# Designing a nanobody against a fungal gamma-glutamylcyclotransferase

How can one binder cover oily side chains while also satisfying the polar and charged groups between them? This is the problem posed by a site on the putative gamma-glutamylcyclotransferase of Tulasnella sp. JGI-2019a. One loop sets a phenylalanine among hydroxyl groups and an aspartate, and nearby helices mix leucines with charged residues.

Target sequence: MKQRGTGRGVRTGNEKGNNLKKGQGKNNIPIVAFFYGTLMHPVVLRRVIGNNGEHLETCSATLLSHTRLHIRREDVPAVVTSDVARKVMRGQALSTYAETVRGVLVRGLTEQDLARLDEFEGEVYRLKSVSTTPISPWASLNDDNILTLSTFPDVDSTVKISALTYVWNSSIALLEPRIWSYDDFCRDKLARWL

Starting nanobody: QVQLVESGGGLVQAGDSLRLACAASGITSSIKEMGWFRQAPGKEREYIARIKVSDGATYYADSVKGRYTISRDNAKNTAYLQMNSLKPEDTANYYCAADAAVTIGGVRLLLAYWGQGTQVTVSS

The predicted pose of the binder on its target:
Amino acid sequence: MKQRGTGRGVRTGNEKGNNLKKGQGKNNIPIVAFFYGTLMHPVVLRRVIGNNGEHLETCSATLLSHTRLHIRREDVPAVVTSDVARKVMRGQALSTYAETVRGVLVRGLTEQDLARLDEFEGEVYRLKSVSTTPISPWASLNDDNILTLSTFPDVDSTVKISALTYVWNSSIALLEPRIWSYDDFCRDKLARWL
Amino acid sequence: QVQLVESGGGLVQAGDSLRLACAASGITSSIKEMGWFRQAPGKEREYIARIKVSDGATYYADSVKGRYTISRDNAKNTAYLQMNSLKPEDTANYYCAADAAVTIGGVRLLLAYWGQGTQVTVSS
């Protein structure tokens, strides 16, 4: 991570994908992303994308065959495939829950939103298209209703949604053999990100 | 914060019944759903059943429909799993789970809480 000091992920002068609203037309396909870390919290997401997210909807979802690990000396997690995670775990068995990542889908992201997310995530992550399983109905990001890390399925789980997610794109030597917990993060660390 | 403690597991014969209990403590008014998962050795953790606190609605995985019943005592903040006609393939660690509302940064989120599990062993 290239950002220092604030932990907000925005770096002055790193706006490479943000310079042009080229082709202001409507030829963009709506962007769906899967978030599994700090961006699951709506306040963090709004700050990173630089708007109130009135155009965004969210639902809880799972990502199979992936594992969410701690990064050395960082509050934020990394997602890798479970095959890669087994290498990090050095022969320790992964539980089946460690091979499924709970997170949120966000739809309606614009190209400008994505450019802000790219700048926030930096070079240690890259975008990957993944197949996700929604667990809850879609709701506005700004609804007072609970946006969700629902544990129990509440929609037809045979439906898959393709989404972009930020997977780890740096040395796996920087990953700890320890499953990252959003509940622990919310309890112990999230206040520093708000 | 919510804590979940399971009880009622044990060794039984095929055809027997067992009743598992999951007692919730802490900020129990925040709990929106409670339910059960199980995990046999070498297998994925399997969803079994859940109950919504708001209206008492119950839902079951197909693998246990008709044999298992989930219920909740609202006054005791305890969910129960009645398991009938047990089979050796029901042998597993049974885990209670709850989704509870937590307010963080002015936003209400559902966070998952899990018990430590209780073992059910069904001999043929």

Numbering is sequential along each chain and follows no antibody scheme. All structures and binding effects here are computed, and none is measured. Each trial makes substitutions in the reference, the best nanobody so far, and is compared with it.

## Trial 1

What does R50Q do? In CDR2, R50 lies against target F152, hydrogen-bonds to the backbone of P153 and forms a salt bridge with D154.

Predicted affinity falls sharply, and the starting design remains the reference. No reliable binding pose emerges. Glutamine is shorter and neutral, so the loss of reach, charge or both may be responsible.

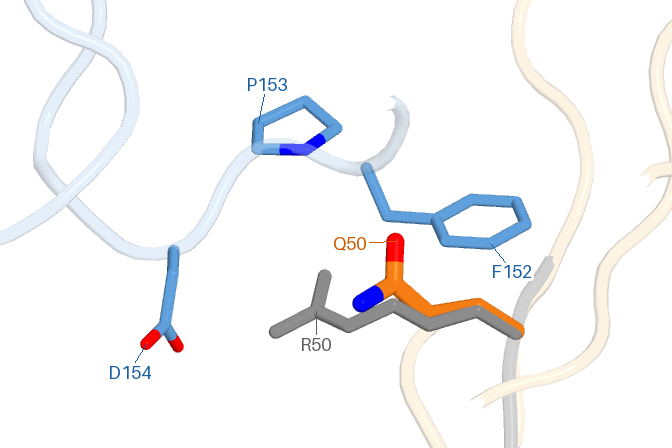
R50Q is overlaid on the earlier pose near target F152, P153 and D154, with the old side chain gray, the new one orange and target residues blue. Only one of the repeated predictions is pictured each time, with dashes for its possible hydrogen bonds; the text counts only contacts that most of the models share.

## Trial 2

Does M34Q matter, at a CDR1 position that only grazes target F152?

Predicted affinity is essentially unchanged, and the substitution is not kept. Glutamine grazes the ring just as methionine does, suggesting that this side chain contributes little directly.

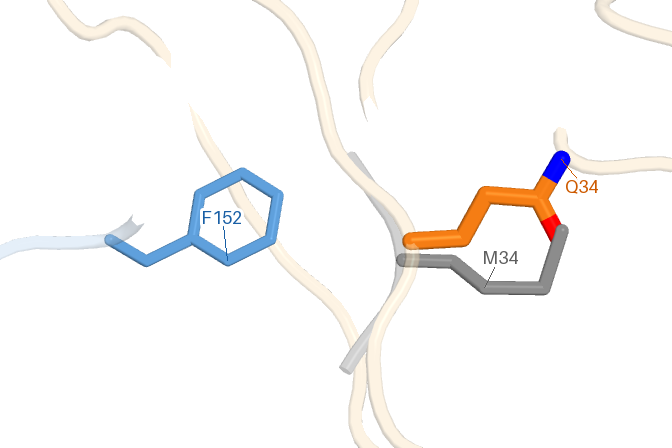
M34Q is shown beside target F152.

## Trial 3

What comes of G35D/A97S? G35 in CDR1 hardly reaches target F152, while A97 in CDR3 rests against it.

The pair is computed to be strongly unfavorable and is dropped. The variant cannot be placed with confidence. Polar groups may be costly to bury beside the phenyl ring, but neither substitution can be blamed separately.

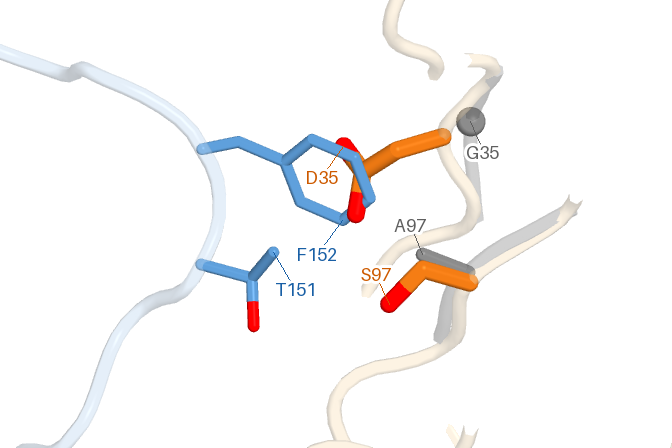
G35D/A97S is overlaid on the earlier pose near target T151 and F152.

## Trial 4

How does Y59K fare, where the CDR2 tyrosine has no consistent contact with the target?

Predicted affinity increases greatly, and this variant becomes the reference. K59 forms a salt bridge with target D154 and hydrogen-bonds to its backbone, so a flexible, positive side chain probably suits this acidic spot. Elsewhere, the backbone of binder A112 gains hydrogen bonds to target D183 and R187. There are apparent costs too: binder E33 sits near the like charge of target D154, binder R50 loses its bond to target P153, and binder L111 leaves target Y182.

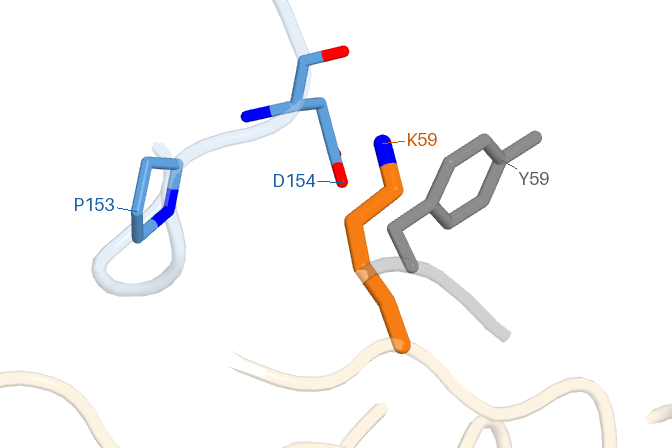
Y59K is shown with target P153 and D154.

## Trial 5

What happens with V107P/R108S in CDR3? V107 sits against target H41 and P42, and R108 skims the target from D144 to L147.

The variant is a much poorer predicted binder and is set aside. It has no dependable pose. Proline may distort the loop, though the loss of arginine could also matter.

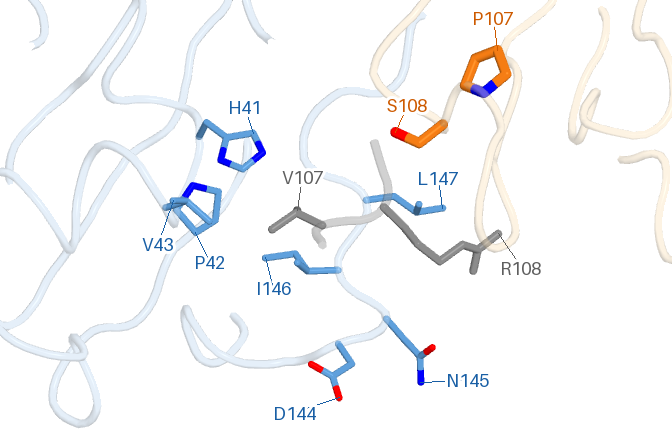
V107P/R108S is overlaid on the earlier pose near target H41 to V43 and D144 to L147.

## Trial 6

What is the effect of E33I/Y113P? E33 in CDR1 contacts target F152 and lies near the acidic D154, while Y113 in CDR3 leans on target R187.

Predicted affinity rises, and both substitutions enter the reference. I33 keeps the contact with target F152, and P113 only brushes target D183. Binder Q39 and R45 engage target T96 and Y97, while some contacts lapse, including the bond from binder A112 to target R187. Isoleucine plausibly relieves charge repulsion and proline may stiffen the loop, but this trial cannot separate their effects.

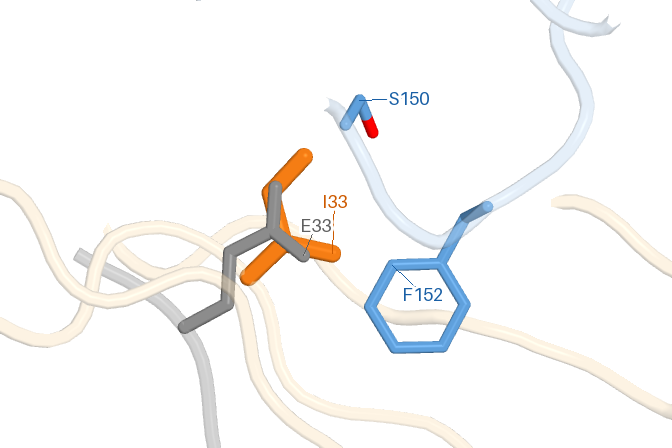
E33I is shown with target S150 and F152.

## Trial 7

What follows from D99Q? In CDR3, D99 hydrogen-bonds to target S150 and T151, including the T151 backbone, and lies against S150 and F152.

The substitution is expected to hurt considerably, so D99 stays. Glutamine still contacts this loop and bonds to its backbone, but the bonds to the target's hydroxyl groups disappear, as does the salt bridge from binder K59. The short carboxylate probably fits those hydroxyls better than a longer amide.

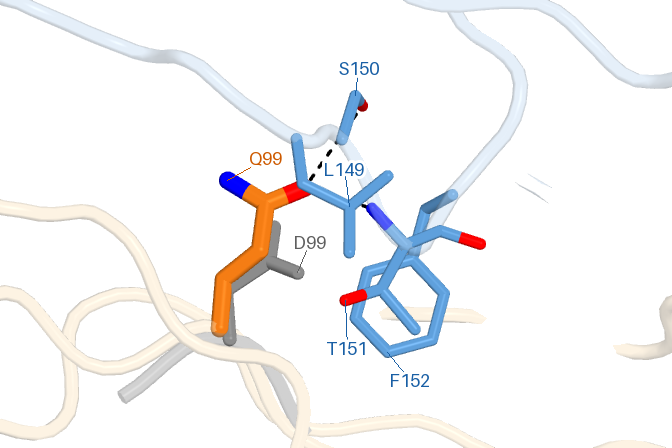
D99Q is shown with target L149, S150, T151 and F152.

## Trial 8

How does the design respond to A97F, which enlarges a small side chain resting on target F152?

Predicted affinity decreases steeply, and alanine is retained. No convincing complex is modelled. The likely cause is crowding, since the added ring may claim space that the target's ring needs.

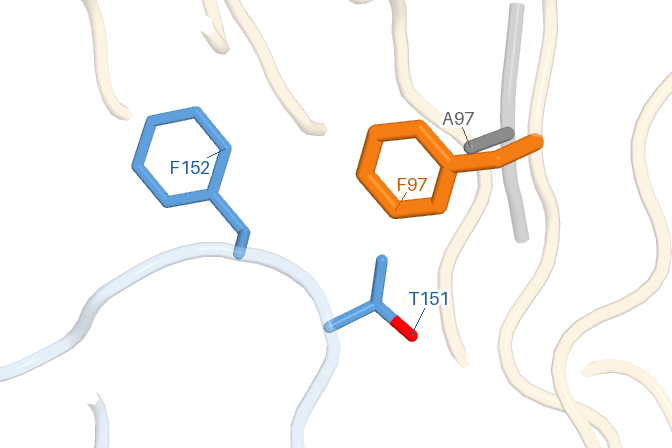
A97F is shown with target T151 and F152.

## Trial 9

What about L109T, where the CDR3 leucine lies against target H41?

This variant is a better predicted binder and becomes the reference. Threonine keeps that contact, adds a hydrogen bond to H41 and touches target C186. The backbone of binder R108 also bonds to target H41, and binder V107 reaches target V43. A small side chain with a hydroxyl seems to suit the histidine, whose polar ring leucine can only cover.

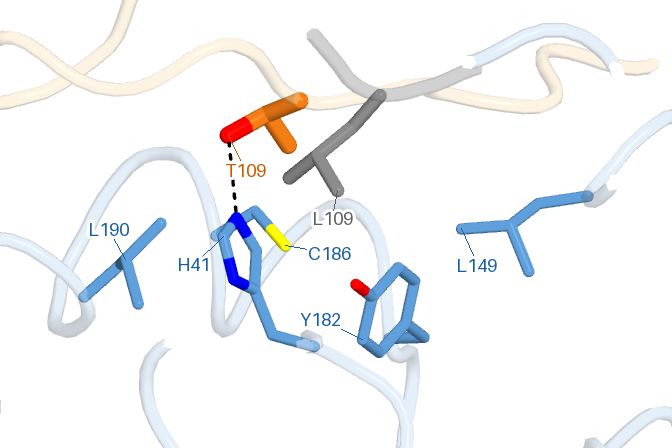
L109T is shown with target H41, L149, Y182, C186 and L190.

## Trial 10

What does A98M/A101V bring to CDR3? A98 has only glancing contact with target T151 and F152, as does A101 with target I146.

The pair is computed to be highly unfavorable and is not kept. M98 gains no contact, and V101 has no stable partner. Binder V107, R108 and L110 lose their contacts with target V43, H41 and I146, respectively, suggesting that added bulk shifts the loop.

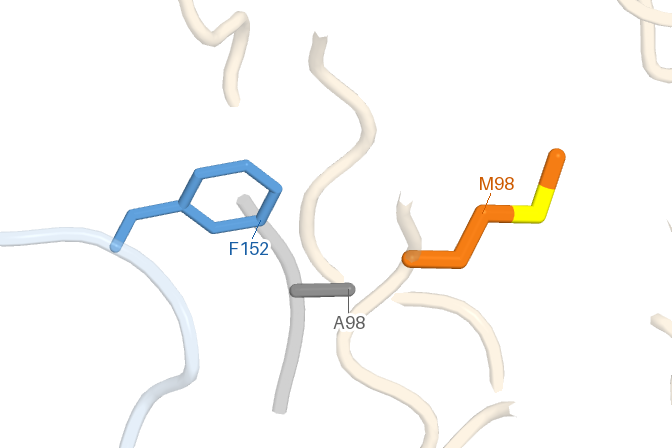
A98M is shown beside target F152.

## Trial 11

What happens when R50D reverses the charge of a residue that now simply lies against target F152?

Predicted affinity falls a long way, and R50 stays. The variant's placement is uncertain. Aspartate may repel target D154, but neutral glutamine also does badly here, so arginine's length or positive charge probably matters in itself.

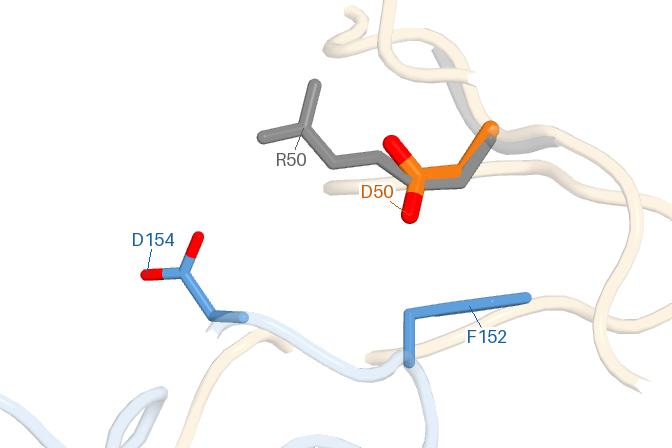
R50D is overlaid on the earlier pose near target F152 and D154.

## Trial 12

How does P113Y compare, restoring tyrosine where proline lightly touches target D183?

It gives a poorer predicted binder, so proline is retained. Tyrosine only skims target R187. Binder K59 and L111 gain packing against target D154 and R187, while binder V107 loses target H41. This reversal supports a contribution from proline itself, perhaps through loop shape.

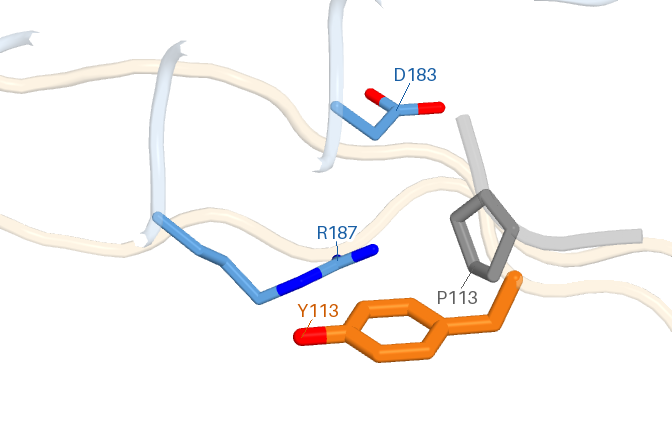
P113Y is shown with target D183 and R187.

## Trial 13

What does A98M do alone, at the fringe of target T151 and F152?

Predicted affinity decreases greatly, leaving the reference unchanged. No trustworthy pose is found. Methionine is thus enough for a large loss without A101V. The alanine's faint contacts do not explain this, though room within the nanobody may be limited.

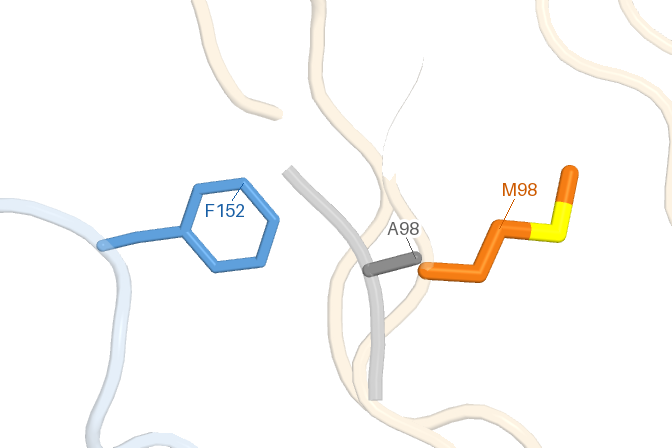
A98M is shown near target F152.

## Trial 14

What results from A98G/R108N? A98 grazes target T151 and F152, and the backbone of R108 hydrogen-bonds to target H41.

The combination is expected to hurt badly and is discarded. Its binding geometry is unresolved. Glycine might loosen CDR3, or asparagine might alter its turn, and the two effects cannot be told apart.

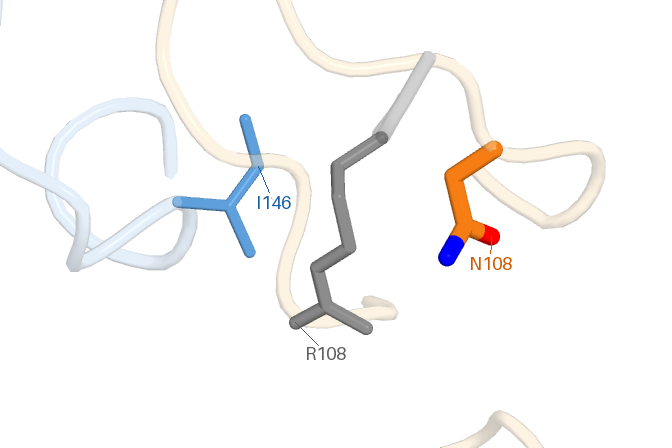
R108N is overlaid on the earlier pose near target I146.

## Trial 15

Does M34K make a difference, given how little methionine touches target F152?

The variant is a far poorer predicted binder, and M34 stays. It yields no reliable pose. This position usually points into a nanobody's core, which may accept neutral glutamine but not a buried charge.

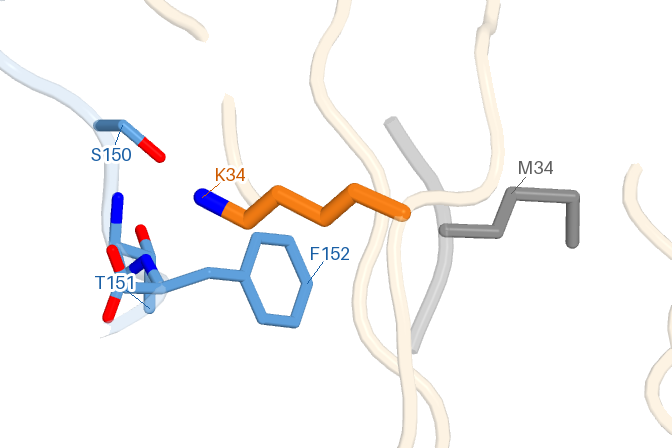
M34K is overlaid on the earlier pose near target S150, T151 and F152.

## Trial 16

How does D99A/P113S turn out? D99 bonds to target S150 and T151 and touches F152, while P113 brushes target D183.

Predicted affinity falls markedly, and neither substitution is kept. A99 retains only the contact with target F152. S113 bonds to target R187 and the backbone of binder I104 to target H41, but binder Q39 loses its bond to target T96. Losing the aspartate's hydrogen bonds is a plausible cause, although removing proline may contribute.

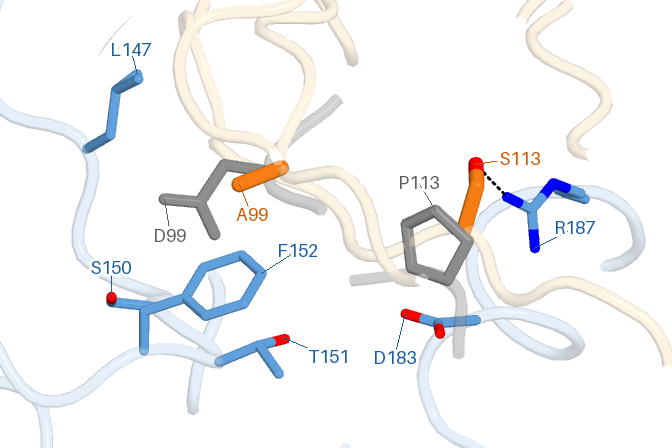
D99A/P113S is shown with target L147, S150, T151, F152, D183 and R187.

## Trial 17

What is the effect of L111R, where the CDR3 leucine rests on target D183 and C186?

It is computed to be very unfavorable, and leucine is retained. The complex cannot be modelled confidently. Although arginine could in principle pair with the aspartate, this spot appears to prefer compact, nonpolar packing.

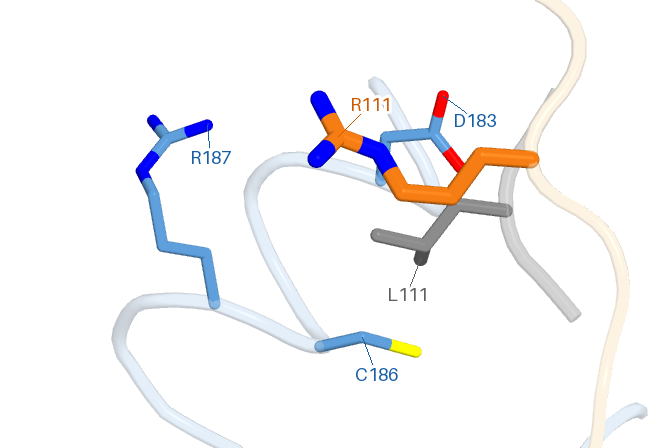
L111R is shown with target D183, C186 and R187.

## What does this target want from a binder?

The best design overall is the reference from trial 9. It carries E33I/Y59K/L109T/Y113P and is a far better predicted binder than the starting nanobody.

Final sequence: QVQLVESGGGLVQAGDSLRLACAASGITSSIKIMGWFRQAPGKEREYIARIKVSDGATKYADSVKGRYTISRDNAKNTAYLQMNSLKPEDTANYYCAADAAVTIGGVRTLLAPWGQGTQVTVSS

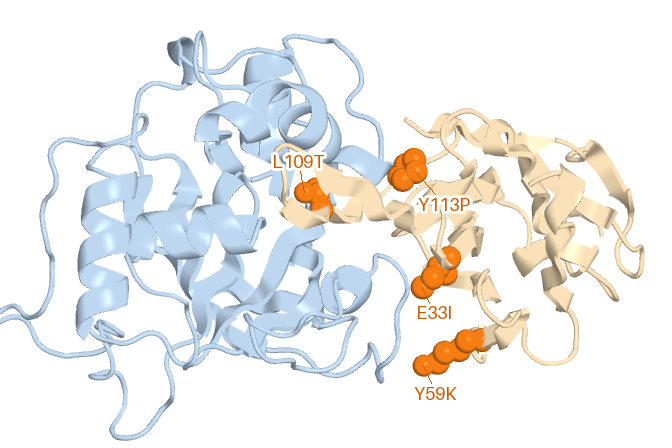
The final complex shows the target in pale blue and the binder in pale orange, with side chains that differ from the start as orange spheres.

The predictions favor a largely nonpolar enclosure for target F152, built from binder I33, F37, Y47, the long R50 and the small A97. Around it they favor matched polar partners: an aspartate at binder position 99 for target S150 and T151, and a lysine at 59 for target D154.

Along CDR3, they favor a small hydrogen-bonding threonine at 109 for target H41, and proline over tyrosine at 113. Nonpolar binder residues cover the neighboring surface in the model, with I104 on target C186 and L190, V107 on H41, V43 and L194, L110 on I146, L147 and L149, and L111 on D183 and C186.

They argue against bulk at binder positions 97 and 98, positive charge at 34 or 111, and replacing R50 or D99. Polar residues at 35 and 97, and proline at 107, also look risky, though that evidence comes only from paired substitutions.